Q: The target is a pentatricopeptide repeat protein from Cannabaceae, possibly a single domain: MVSQNIYPNVITLNVLMDAFSEKGLMDKAQKLLDRMIELGGQPDQVTYTTLIKGYCLQGKVDRAKEILEEMVSNGVLPDLLSYNSLVEGYIKANRIDVALVLLKDMIQRGLVPDHVTRNMLTMILSKRA

The starting design is a 63-residue minibinder: SRAERRLLREIDKVEDPEIRRALKRLFRLYFRENGGSFSFGSSSPDAQAVYLIMVAVDILKEE

How does it sit?

A: Its second and third helices cover a largely hydrophobic target patch around Leu13, Leu16, Phe20 and Leu32. At the edges, binder Asp16 and Glu18 form salt bridges with target Lys23, and binder Glu62 with target Lys31. All structures and outcomes here are computed, so experiments might show different effects.

Q: What does E18D+S39D+K61I do in round one? Of these binder residues, only Glu18 holds a steady contact, with target Lys23.

A: It comes out behind in the prediction, with no reliable placement on the target. The contacts don't reveal why.

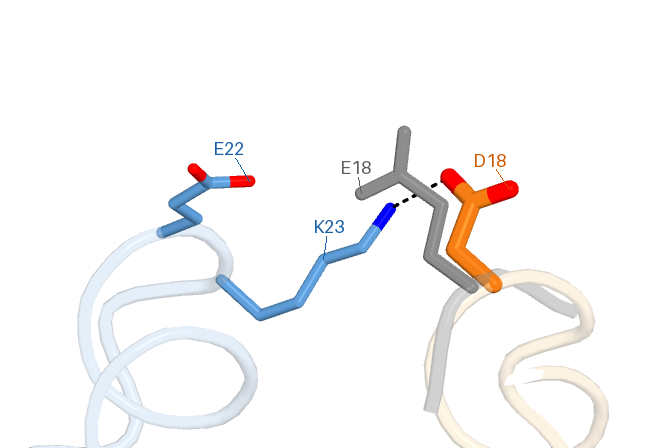
E18D near target Glu22 and Lys23, with the old side chain gray, the new one orange and target residues blue. Here and below, any dashes link polar atoms that lie close in one sampled model; the discussion ignores those that don't recur across predictions.

Q: And I19L+L23M+L52I? Ile19 touches target Ala19, Phe20 and Lys23; Leu23 meets Leu16; Leu52 rests on Pro8, Thr12 and Leu13.

A: This is expected to be a weaker binder, and its position is uncertain. All three stay hydrophobic, so their combined shape may matter.

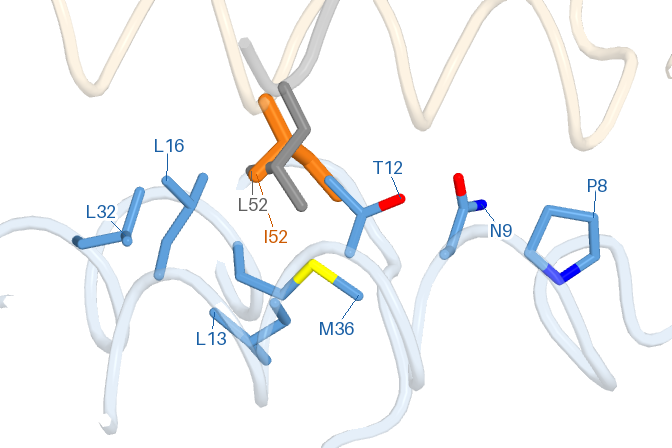
L52I among target Pro8, Thr12 and Leu13.

Q: What about D16H+E18Y+A22G+L23V? Both acids pair with target Lys23, Ala22 grazes Ala19, and Leu23 meets Leu16.

A: Binding is less likely, by the model, and no clear pose emerges. Losing both salt bridges could contribute, as could a helix-loosening glycine.

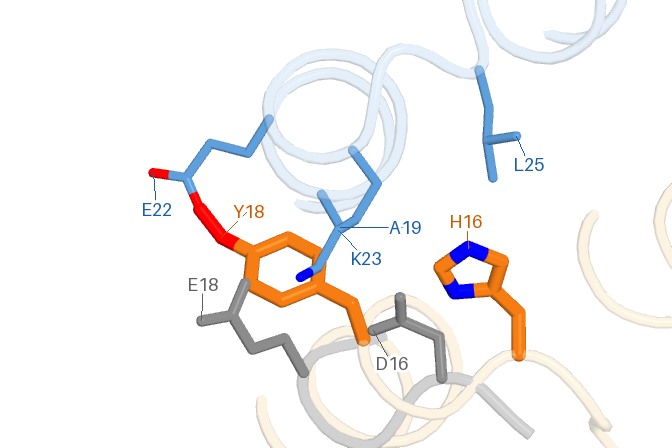
E18Y and D16H near target Glu22 and Lys23.

Q: Round four is L23M+D46V+L52I. Leu23 and Leu52 sit as before, and Asp46 has no steady partner.

A: It comes out ahead in the prediction and becomes the working design. Met23 keeps target Leu16, Ile52 meets Asn9, Thr12 and Met36, and Val46 stays unengaged. Two of these substitutions also appeared in round two, so their effect seems to depend on their company.

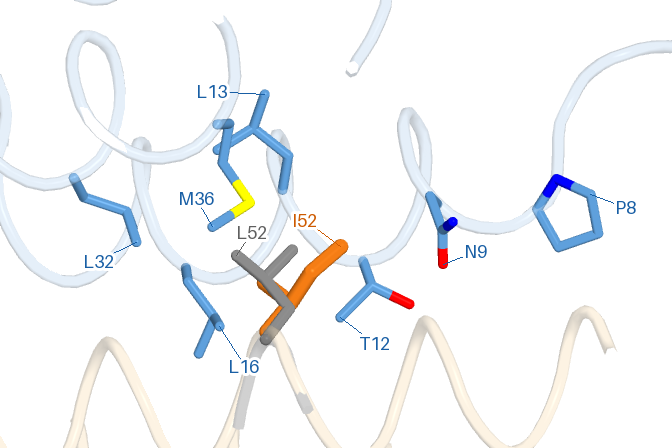
L52I beside target Asn9, Thr12 and Met36.

Q: Next is A22M+A49Q+A56I. Ala22 brushes target Val15 and Ala19, Ala49 touches Thr12 and hydrogen-bonds through its backbone to Asn9, and Ala56 faces Leu32.

A: The model finds binding much less likely and settles on no pose. Larger side chains at binder positions 49 and 56 may hold the helix off the target.

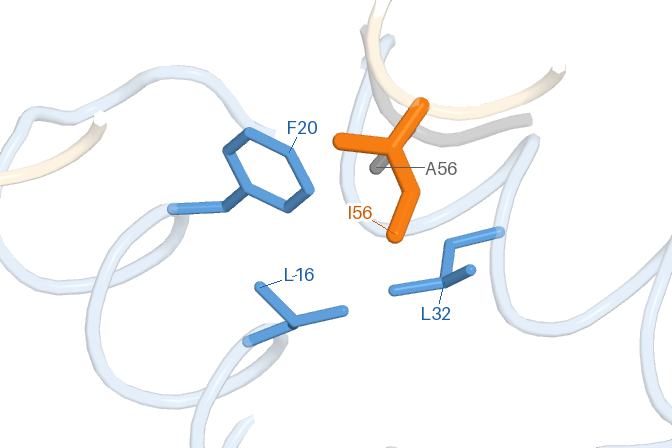
A56I facing target Leu16, Phe20 and Leu32.

Q: How about A22L+E33R+A49G? The alanines sit as just described, and Glu33 has no lasting contact.

A: This is predicted to boost binding, and all three carry forward. Leu22 rests against target Val15, Gly49 only skims Thr12, and Arg33 finds no steady partner. Binder Met23 also gains target Phe20, so fuller hydrophobic coverage may explain it.

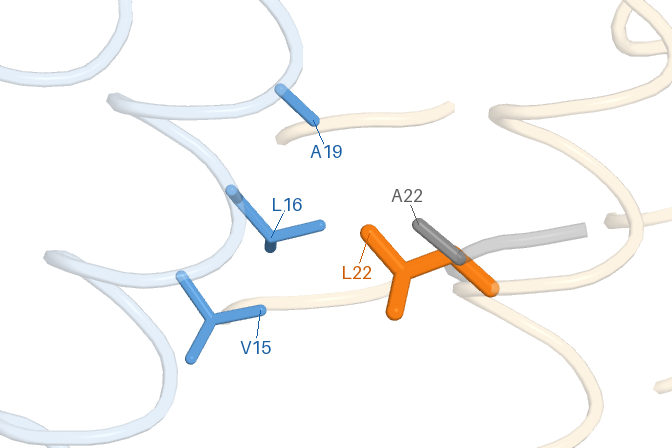
A22L near target Val15, Leu16 and Ala19.

Q: What follows from E18P+L22N+I59S? Glu18 pairs with target Lys23, Leu22 covers Val15, and Ile59 lies against Lys28, Lys31 and Leu32.

A: It falls far behind in the prediction, without a dependable pose. Removing a salt bridge and making two greasy contacts polar could each hurt.

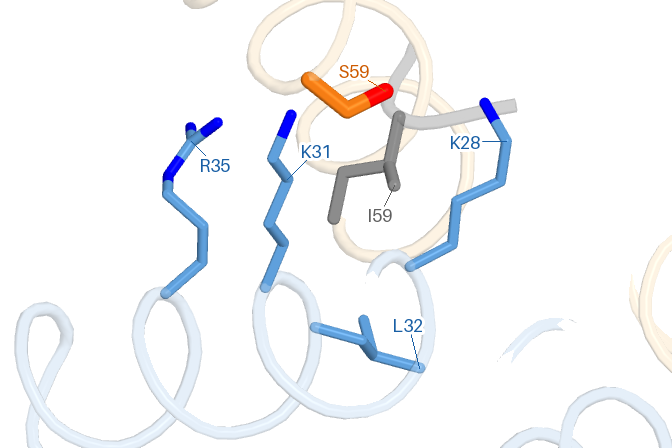
I59S overlaid on the earlier pose, near target Lys28, Lys31 and Leu32.

Q: And I52S+I53L+I59E? Ile52 contacts target Asn9, Thr12 and Met36, Ile53 grazes Thr12 and Leu16, and Ile59 sits as before.

A: A much weaker binder is expected, with no convincing placement. Serine and glutamate probably cover the hydrophobic surface poorly, even with target lysines nearby.

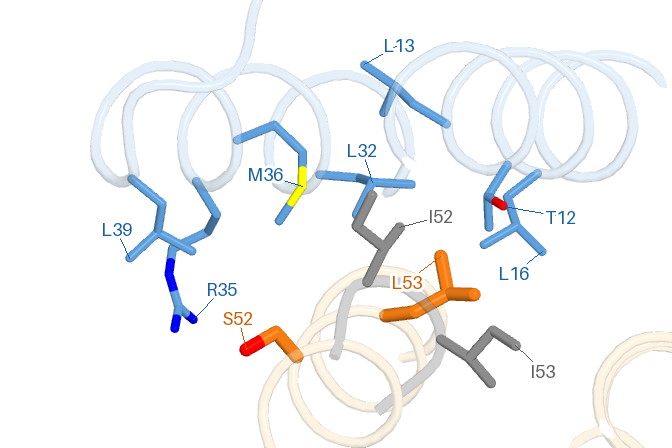
I52S and I53L overlaid on the earlier pose, near target Thr12, Leu13 and Met36.

Q: Round nine is I19L+Y51M+L60A. Ile19 touches target Phe20 and Lys23, Tyr51 touches Leu39, and Leu60 touches Phe20.

A: This one is more likely to bind, by the model, and becomes the working design. Leu19 adds target Ala19, Met51 keeps Leu39, and Ala60 retains Phe20 while taking over binder Ile59's backbone hydrogen bond to Lys28. Binder Ala56 gains target Leu16 and Phe20, suggesting that less bulk lets the helix settle closer.

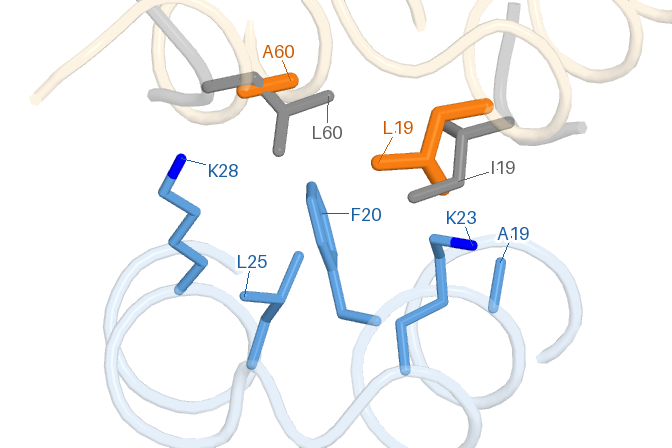
I19L and L60A around target Ala19, Phe20 and Lys28.

Q: What of E18D+Y30L+V55T+V57A? Glu18 pairs with target Lys23, Tyr30 hydrogen-bonds to Thr12 and Pro8's backbone, Val55 meets Arg35 and Met36, and Val57 has no steady partner.

A: The prediction puts it ahead, so all four stay. Asp18 keeps the salt bridge, Thr55 adds target Leu32, and Ala57 remains unengaged. Leu30 only brushes target Pro8 and Thr12, so the tyrosine's hydrogen bonds appear dispensable. No single substitution can take the credit.

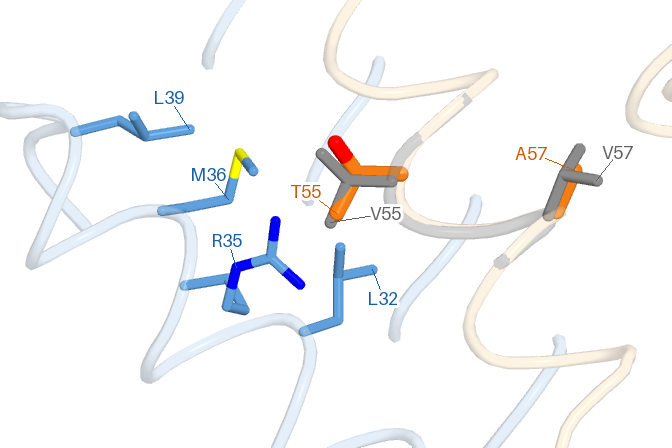
V55T and V57A, with target Leu32, Arg35 and Met36.

Q: Then L19Q+G49Y+E62W? Leu19 covers target Ala19 and Phe20, Gly49's backbone bonds to Asn9, and Glu62 pairs with Lys31.

A: These are predicted to diminish binding sharply, leaving the pose unresolved. Plausible costs are a polar group against target Phe20, crowding near Asn9 and a lost salt bridge.

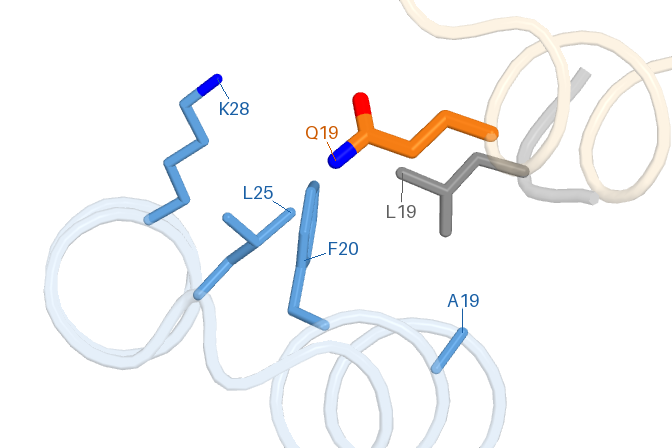
L19Q overlaid on the earlier pose, near target Ala19 and Phe20.

Q: How does L19F+L30R+I52L+A56R fare? Leu19 sits as before, Leu30 skims target Pro8 and Thr12, Ile52 contacts Asn9, Thr12, Leu13 and Met36, and Ala56 meets Leu16, Phe20 and Leu32.

A: It is far less likely to bind, by the model, and has no trustworthy pose. Arg56 is a natural suspect, putting bulk and charge into a snug hydrophobic site.

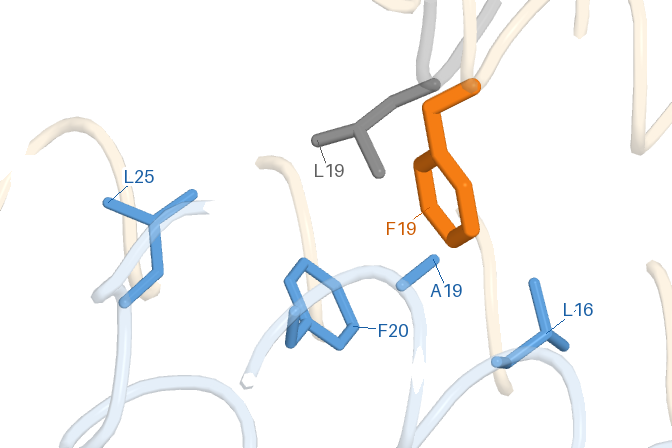
L19F overlaid on the earlier pose, near target Leu16, Ala19 and Phe20.

Q: And D18N+I52V+E62R? The acids pair with target Lys23 and Lys31, and Ile52 sits as before.

A: It is expected to be a weaker binder. Both salt bridges vanish, Val52 loses target Asn9, and Arg62 lies near the like-charged target Arg35. Poorer charge matching probably contributes.

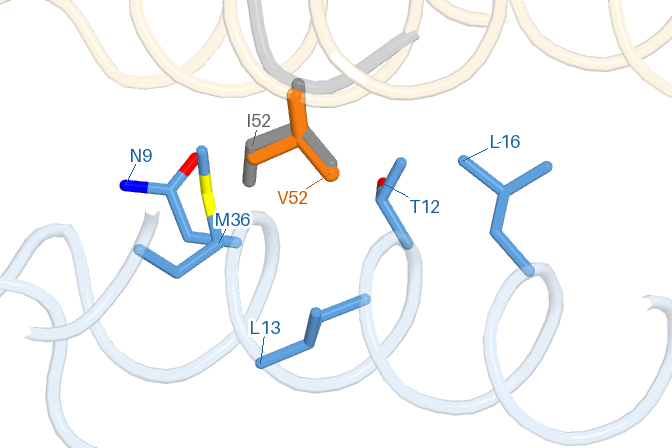
I52V among target Asn9, Thr12, Leu13 and Met36.

Q: Round fourteen is L29I+F40P+I53V. Only Ile53 has a steady contact, with target Thr12.

A: It comes out ahead in the prediction and is the new working design. Ile29 grazes target Met1, Val53 brushes Thr12 and Leu16, and Pro40 has no steady partner. Such light contacts don't explain the gain.

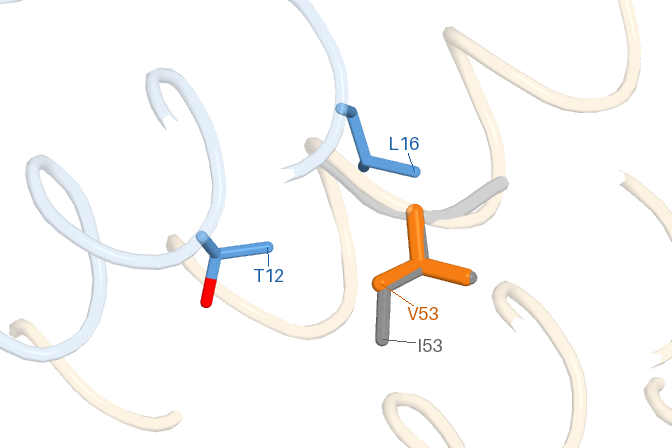
I53V near target Thr12 and Leu16.

Q: What about R9A+F31Y+K61A, at binder positions without steady target contacts?

A: Predicted binding is about unchanged, so the working design stands. The new residues also stay off the target, which probably explains it.

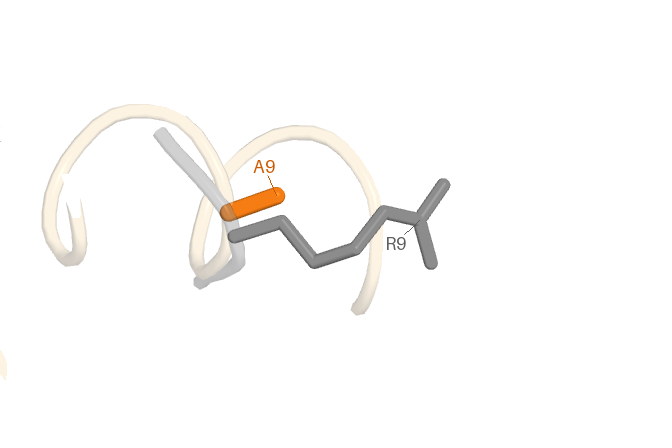
R9A, with no target residue close enough to draw.

Q: And L19F+M51E+I52V+E62I? Leu19 touches target Ala19, Phe20 and Lys23, Met51 grazes Leu39, Ile52 still reaches Asn9 and Met36, and Glu62 pairs with Lys31.

A: The prediction puts it far behind, with no settled pose. Phe19 may be too bulky, and another salt bridge is removed, but the effects can't be separated.

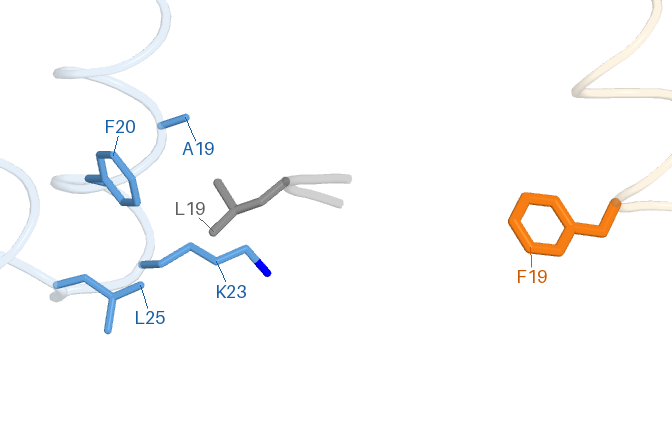
L19F overlaid on the earlier pose, near target Ala19, Phe20 and Lys23.

Q: Which design is best overall?

A: The one from round fourteen: SRAERRLLREIDKVEDPDLRRLMKRLFRILFRRNGGSFSPGSSSPVAQGVMIVMTAADIAKEE

It is expected to be a far stronger binder than the start, and its interface is confidently modelled.

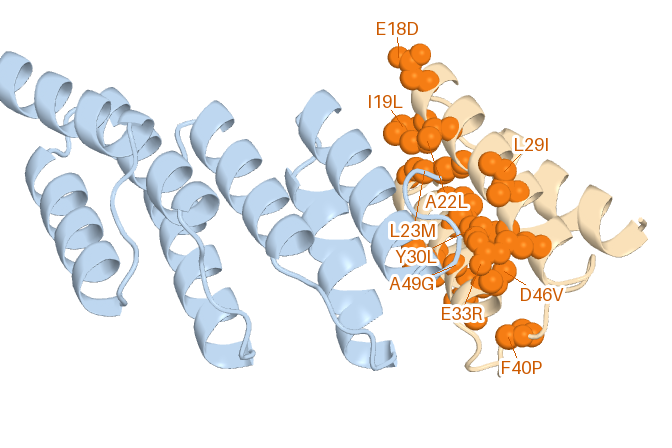
The final complex, with the target pale blue, the binder pale orange and side chains that differ from the start as orange spheres.

Q: What does this target want from a binder?

A: The predictions favor a hydrophobic center with acidic edges, though substitutions always came in groups, so individual preferences are inferred. Binder Leu19, Leu22, Met23 and Leu26 cover the target's Val15, Leu16, Ala19 and Phe20. Binder Ile52, Thr55 and Ile59 span target Leu13, Lys31, Leu32, Arg35 and Met36. Small residues suit binder positions 49, 56 and 60, apparently allowing a close approach. Acids at binder 16 and 18 pair with target Lys23, and one at 62 with Lys31.

The predictions argue against bulk at binder 49 or 56, phenylalanine at 19, polar replacements at 19, 22, 52 or 59, and giving up the edge acids.